# Side-chain replacements in a nanobody against ribosomal protein bL21

An exposed stretch of β-strands poses a mixed chemical problem: a binder must cover greasy side chains while satisfying the polar groups beside them. On bL21, a protein of the bacterial large ribosomal subunit, this site offered valine, isoleucine and leucine alongside glutamine, tyrosine and charged residues. Every structure and binding verdict here came from computation, and none from experiment.

The target sequence: MYAIIKTGGKQYRVAEGDVITIEKLEAAAEESVTFDEVLTVVNDGDVKVGAPLVDGAKVTGKVLEHGKAKKILVFKYKAKSNYRRRQGHRQPFTKVRIESIQA

The starting nanobody: QVQLQESGGGLVQPGGSLRLSCAASGSISSLFLTGWYRQPPGKQREWVATILEDGKKGYADSVKGRFAISRDNAKNTVYLQMNDLKPEDTAVYYCNAISEEGTSWGQGTQVTVSS

Backbone model:
Amino acid sequence: MYAIIKTGGKQYRVAEGDVITIEKLEAAAEESVTFDEVLTVVNDGDVKVGAPLVDGAKVTGKVLEHGKAKKILVFKYKAKSNYRRRQGHRQPFTKVRIESIQA
Amino acid sequence: QVQLQESGGGLVQPGGSLRLSCAASGSISSLFLTGWYRQPPGKQREWVATILEDGKKGYADSVKGRFAISRDNAKNTVYLQMNDLKPEDTAVYYCNAISEEGTSWGQGTQVTVSS
């Protein structure tokens, strides 16, 4: 069984036990989180597709840790007037272990 | 973000066949899924068929045995073969795709089944 979920403006294919790295959540490490935006649930030969969301489907996870992604250096010659120095400009993230998929 | 364009719609008699195409602006082999929806006159958009990244397929009960979804990764195109068409299949048909980046929709193609 797996699902496609939407969180933080991105979409993820997830199965129970998977660890995903997503946009930072506010929940603390070891807290449970629920992903309500479920786009698809696949269970063996059965495909449930949302319009746009699968009604009653939920994916739960456990926050493992928070962090910041590796620093990305961006050199933008034409747009320097809007450039702000991003000391520590590292995309915040949260690692979540998928605990259950309820369809 | 991938862009999608449907083609192949038209007017067909009951019992006839049509093949819809959905051309993608990028590779479809990396998409989580692609599929077809339809919006009948005066009704909400409804799911028709889906092909998953691993090639597994799903169909709405109303089209099972009559419609077949397929894809050609080399041409970045998804197809919907529609056989034994009925007046209730009349709708605007939309393809969609789901990826890590988001969900994309085509503009739609009209299918009209009428004597």
């Amino acid at each position: 069984m797996y699902a496609i979920i939407k969180t933080g403006g991105k979409q993820y294919r997830v199965a129970e036990g998977d660890v995903i790295t997503i946009e930072k959540l506010e929940a603390a490490a070891e807290e449970s989180v629920t992903f309500d935006e479920v786009l698809t649930v696949v269970n063996d030969g059965d495909v449930k597709v949302g319009a746009p969301l699968v009604d009653g489907a939920k994916v739960t996870g456990k926050v493992l840790e928070h962090g910041k992604a590796k620093k990305i250096l961006v050199f933008k010659y034409k747009a320097k007037s809007n450039y702000r120095r991003r000391q520590g400009h590292r995309q915040p993230f949260t690692k979540v272990r998928i605990e259950s998929i309820q369809a | 973000q991938v862009q999608l364009q449907e083609s192949g719609g038209g007017l067909v008699q009951p019992g006839g066949s049509l093949r819809l195409s959905c051309a993608a602006s990028g590779s479809i082999s990396s998409l989580f899924l692609t599929g077809w929806y339809r919006q009948p006159p005066g009704k909400q958009r409804e799911w028709v068929a889906t092909i998953l990244e691993d090639g597994k397929k799903g169909y709405a009960d109303s089209v099972k045995g009559r419609f077949a979804i397929s894809r050609d990764n080399a041409k970045n195109t998804v197809y919907l073969q529609m056989n034994d068409l009925k007046p209730e299949d009349t709708a605007v048909y939309y393809c969609n795709a789901i990826s890590e980046e988001g969900t994309s929709w085509g503009q739609g193609t009209q299918v009209t089944v009428s004597s």

Residues are numbered sequentially along each chain, without an antibody numbering scheme. Each round made replacements in the binder's parent sequence, meaning the best design up to that point.

## Round 1: L52Y, E100L and T103N

Binder L52, in CDR2, rested against target V42. In CDR3, E100 formed a backbone-to-backbone hydrogen bond with target Q11, and T103 also hydrogen-bonded to Q11.

Together, the replacements badly hurt predicted binding. No reliable binding geometry emerged, so the damage could not be traced to any one of them.

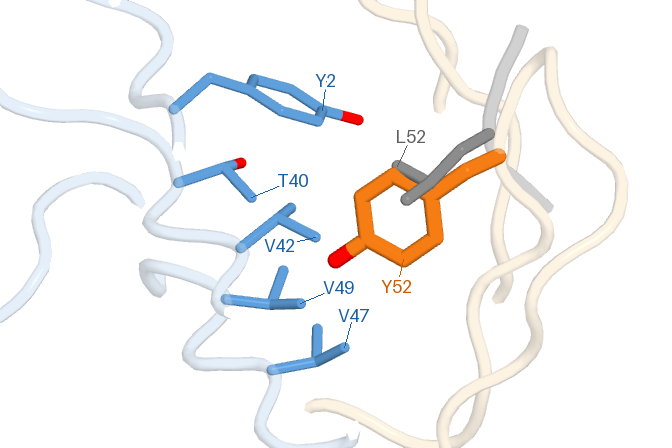
L52Y near target Y2, T40, V42, V47 and V49, with the old side chain gray, the new one orange and target residues blue. In every panel, a dashed line is a polar contact in that particular model; the text counts only contacts that most of the models share.

## Round 2: G58E and E100P

Binder G58, in CDR2, grazed target V47, while E100 held its backbone bond to target Q11.

The predicted advantage went to the parent sequence. E58 packed against V47 and P100 kept the backbone bond, so no lost contact explained the result. A charge beside valine, or a stiffened CDR3, may have been costly.

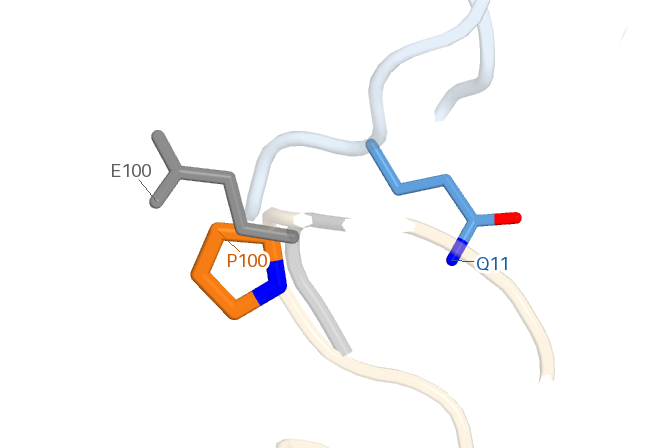
E100P beside target Q11.

## Round 3: T50W and I98Q

Binder T50, in CDR2, lightly touched target V49, and I98, in CDR3, lay against target L39.

The pair presumably made the binder far inferior to the parent sequence. The complex could not be modelled with confidence. Tryptophan may have crowded V49, or glutamine may have been too polar for L39.

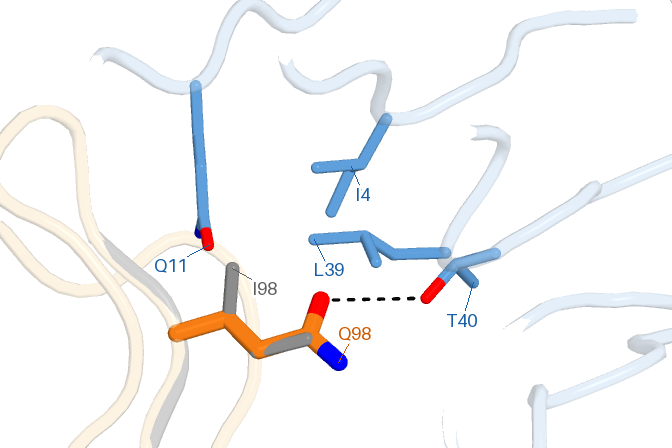
I98Q with target I4, Q11, L39 and T40.

## Round 4: F32L

Binder F32, in CDR1, spread across target I4, Q11, Y12 and R13.

This replacement helped predicted binding, and the variant became the parent sequence. L32 kept I4, Q11 and Y12 but released R13. Binder L52 gained target V47, and binder D54 packed against and hydrogen-bonded to target Y2. Meanwhile, binder Y37 lost its bond to the target G50 backbone, and I98 left L39. The smaller side chain probably let CDR2 settle closer.

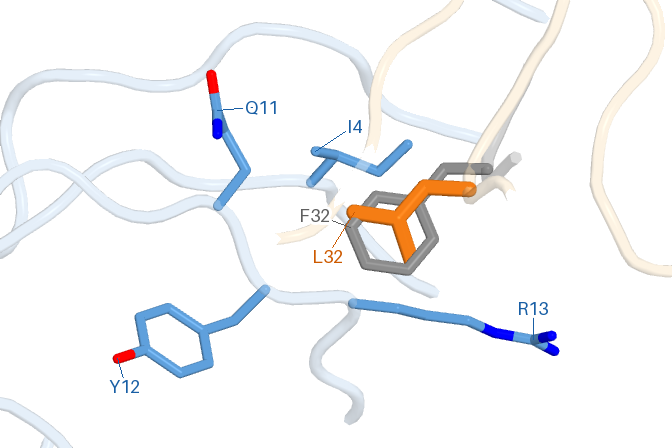
F32L among target I4, Q11, Y12 and R13.

## Round 5: L52N, G58F and S99N

Binder L52 now lay against target Y2, V42 and V47, and G58 skimmed V47. The backbone of S99, in CDR3, hydrogen-bonded to target Q11.

The computed comparison heavily favored the parent sequence, and the variant had no dependable placement. Putting an amide on a hydrophobic patch was a plausible cause, though the other replacements could have contributed.

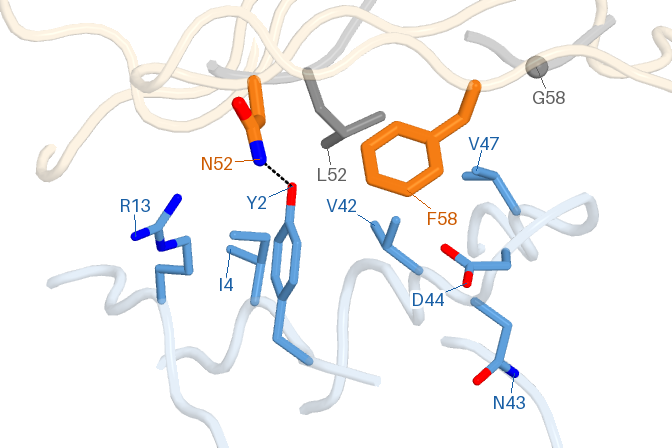
L52N and G58F with target Y2, I4, R13, V42, N43, D44 and V47.

## Round 6: K57I and G102S

Binder K57, in CDR2, brushed target G45 and V47. G102, in CDR3, had only marginal contact with target Q11.

These replacements presumably made the binder superior, and both entered the parent sequence. I57 still only brushed V47, as S102 did Q11, so the contacts left the gain unexplained.

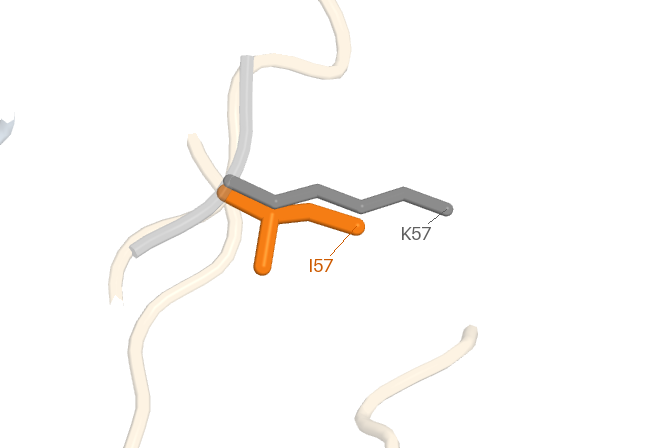
K57I, with no target residue close enough to be drawn.

## Round 7: I98Y

Binder I98 packed against target Q11 at this stage.

Tyrosine here hurt predicted binding and was set aside. Y98 reached target L39 in place of Q11, apparently a poor exchange with the surrounding sequence as it stood.

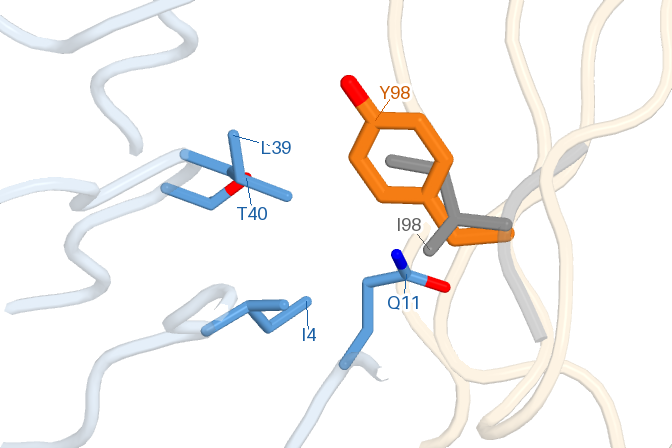
I98Y with target I4, Q11, L39 and T40.

## Round 8: L32A, L33F and T50F

In CDR1, binder L32 covered target I4 and Q11, and L33 also met I4. Binder T50 now sat against target V49.

The parent sequence held a large predicted advantage, and no credible complex was found for the variant. Alanine may have left I4 underpacked, or the phenylalanines may have been too bulky.

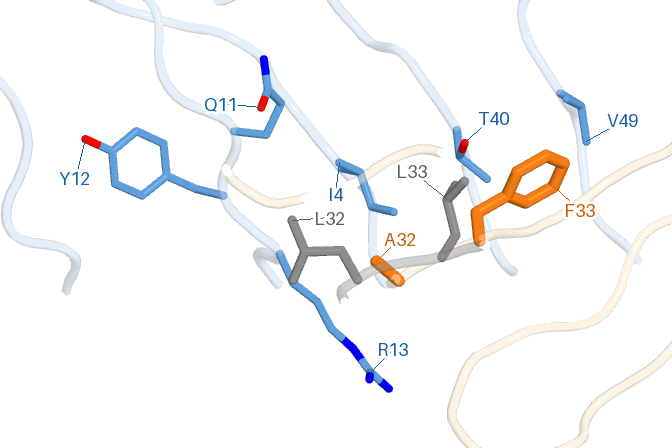
L32A and L33F with target I4, Q11, Y12, R13, T40 and V49.

## Round 9: E53W, I57M and S102N

Binder E53, in CDR2, formed a salt bridge with target R13. Binder I57 and S102 just reached target V47 and Q11, respectively.

The variant was predicted to be inferior to the parent sequence. W53 packed against target Y2, I4 and R13, while M57 and N102 stayed peripheral. Binder L32 gained R13, but L33 lost I4. The added packing perhaps failed to repay the lost charge pair.

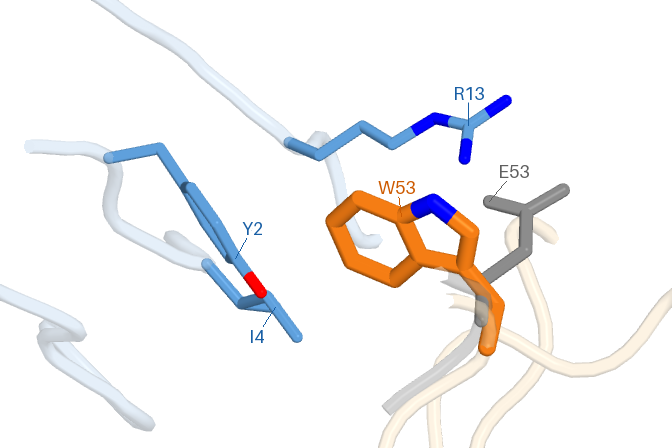
E53W beside target Y2, I4 and R13.

## Round 10: I98V

Binder I98 still leaned on target Q11.

Shortening it neither helped nor hurt predicted binding, so the parent sequence stood. V98 kept the contact, suggesting that isoleucine's extra carbon contributed little.

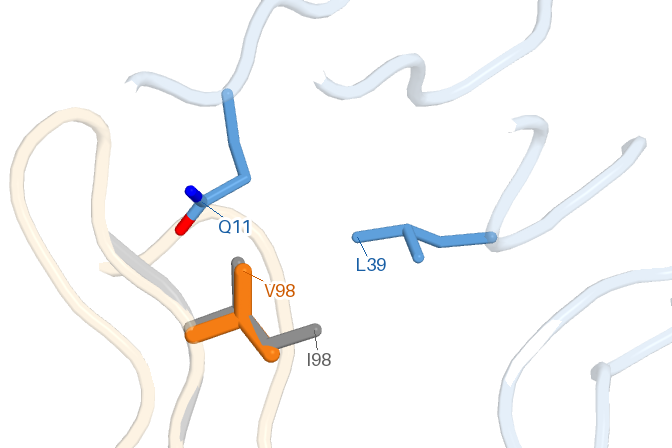
I98V with target Q11 and L39.

## Round 11: I57M, G58R and S99G

Binder I57 and G58 both skimmed target V47, and S99 now only grazed target Q11.

The predicted advantage lay strongly with the parent sequence, and the variant sat differently on the target. M57 had no lasting contact, R58 brushed target V42, N43, D44 and G45, and the G99 backbone bonded to Q11. Binder W47 and T50 lost target V49, and L52 lost V47. In the binder's framework, Y37 took up V49 and W47 moved to target D46 and V47. Accommodating arginine may have forced the shift.

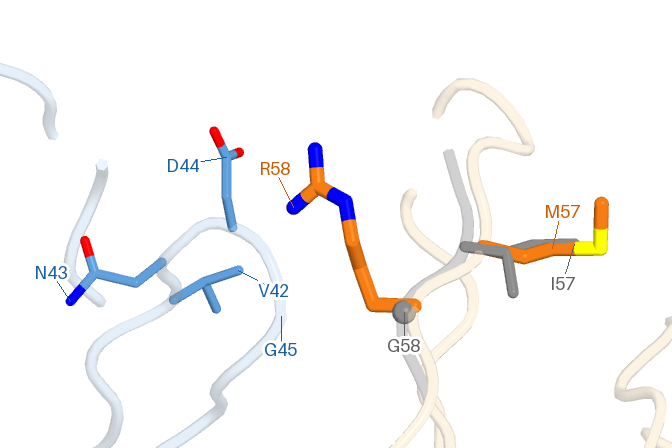
G58R and I57M with target V42, N43, D44 and G45, the old binder overlaid on the new pose.

## Round 12: L32N, K56R and S99T

Binder L32 packed against target I4 and Q11, and K56, in CDR2, against target V42. Binder S99 lay at the fringe of Q11.

The set presumably left the binder far inferior to the parent sequence. N32 made no persistent contact, R56 approached the likewise positive target R13, and T99 remained marginal. Binder L52 lost target V47, D54 its bond to target Y2, and I98 its packing on Q11. Lost hydrophobic cover and charge repulsion were both plausible causes.

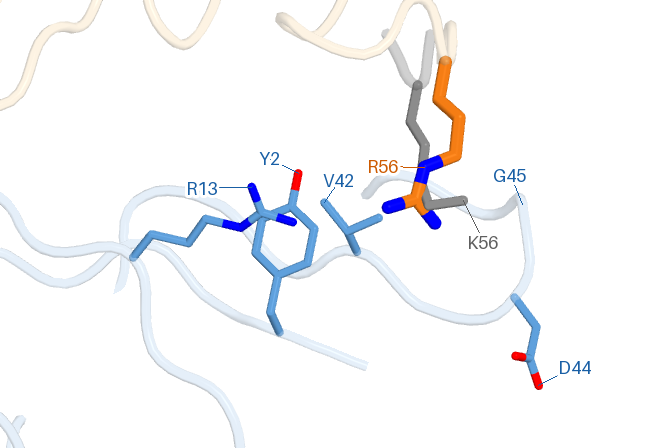
K56R with target Y2, R13, V42, D44 and G45.

## Round 13: T50S and S102G

Binder T50 rested on target V49, while S102 made slight contact with target Q11.

The pair left predicted binding about level, and neither was kept in this round. S50 loosened contact with V49, but the G102 backbone bonded to Q11 and binder I98 regained target L39. These changes may have offset one another.

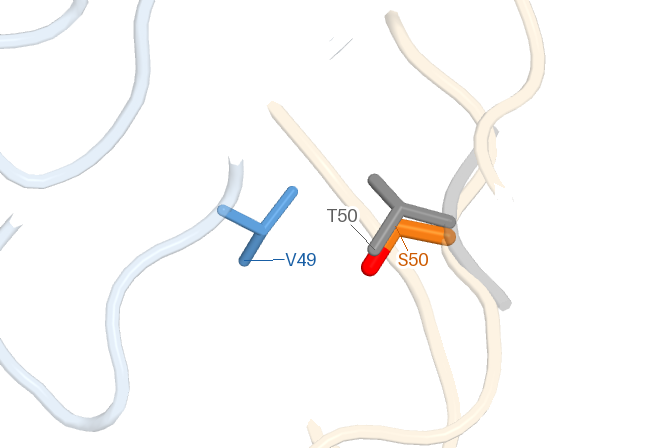
T50S beside target V49.

## Round 14: S99Y

Binder S99 had little contact with target Q11.

The computed comparison was a tie, leaving the parent sequence unchanged. Y99 scarcely touched Q11 either, although binder T50 lost its packing against target V49. The ring probably pointed away from the interface.

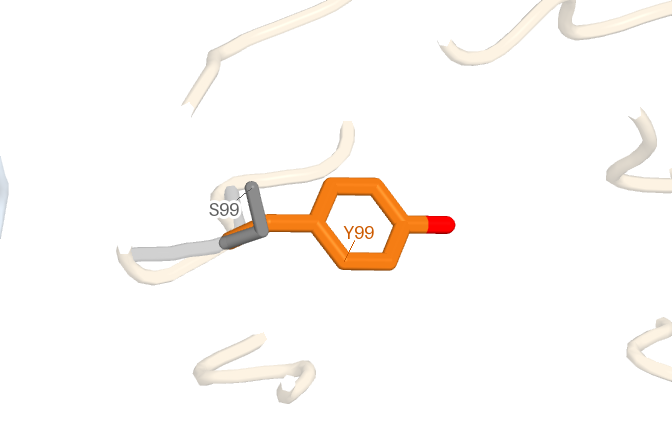
S99Y, with no target residue near enough to be drawn.

## Round 15: L32D and L52S

Binder L32 covered target I4 and Q11, and L52 covered target V42 and V47.

The variant was predicted to be far inferior to the parent sequence, with no trustworthy bound arrangement. Both replacements put polar groups where leucine had met hydrophobic surface, a likely cause, though their effects were not separated.

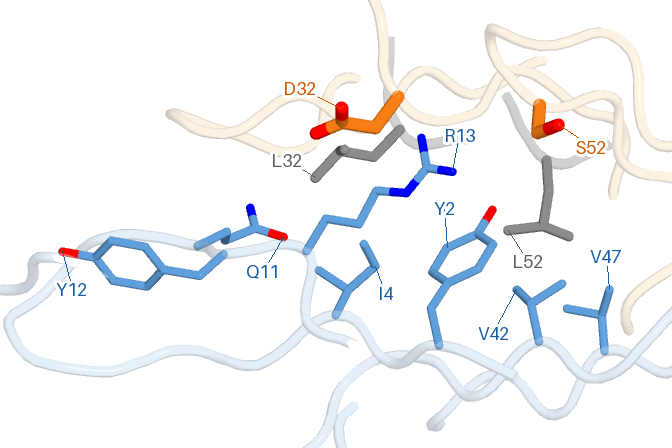
L32D and L52S with target Y2, I4, Q11, Y12, R13, V42 and V47.

## Round 16: T50S, I98Y and E100G

Binder T50 packed against target V49 and I98 against target Q11, while E100 bonded to Q11 backbone to backbone.

The combination helped predicted binding, and all three were carried forward. Y98 now touched both Q11 and target L39. G100 kept the backbone bond and added another to Q11, and the S102 backbone also bonded to Q11. S50 only grazed V49, but binder L33 packed against it. Since I98Y alone had fared worse, glycine's flexibility or serine's smaller size may have helped the ring fit, though no single replacement could be credited.

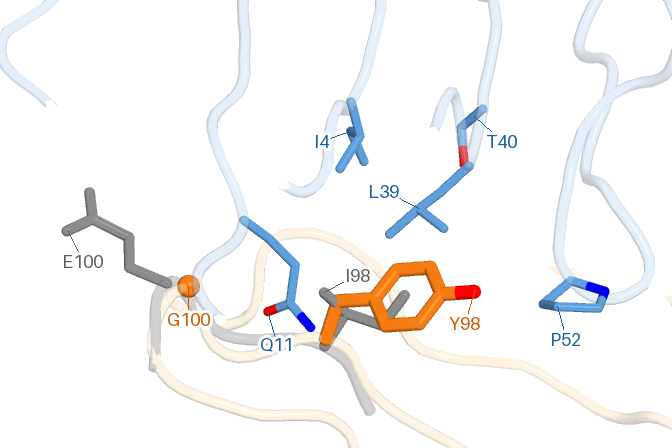
I98Y and E100G with target I4, Q11, L39, T40 and P52.

## The resulting design

Round 16 gave the best design, carrying F32L, T50S, K57I, I98Y, E100G and G102S. Its interface was modelled with confidence, and its predicted binding was far better than that of the start.

Its sequence: QVQLQESGGGLVQPGGSLRLSCAASGSISSLLLTGWYRQPPGKQREWVASILEDGKIGYADSVKGRFAISRDNAKNTVYLQMNDLKPEDTAVYYCNAYSGESTSWGQGTQVTVSS

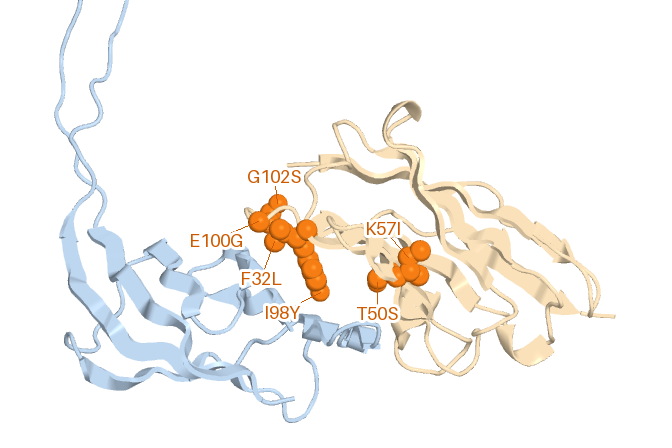
The whole final complex, with the target pale blue, the binder pale orange and side chains that differ from the start as orange spheres.

## What this target wants from a binder

The predictions favored moderately sized hydrophobic side chains over the target's aliphatic surface: binder L32 and L33 on I4, and L52 on V42 and V47. The framework completed this cover, with W47 on target V49 and Y37 on target A51, also bonding to the G50 backbone.

Target Q11 was the polar anchor, hydrogen-bonded by binder T103 and the backbones of S99, G100 and S102. Binder 99 tolerated either serine or tyrosine. At binder 98, isoleucine and valine were comparable, and tyrosine was favored only alongside S50 and G100. The best model also paired acidic side chains with target partners: E53 with R13, E101 with K10, and D54 with Y2.

The predictions disfavored variants with polar residues at binder 32 or 52, aromatics at 50, larger side chains at 58, arginine at 56, or loss of the E53 salt bridge. All of these came in combinations, so they are cautions rather than isolated effects.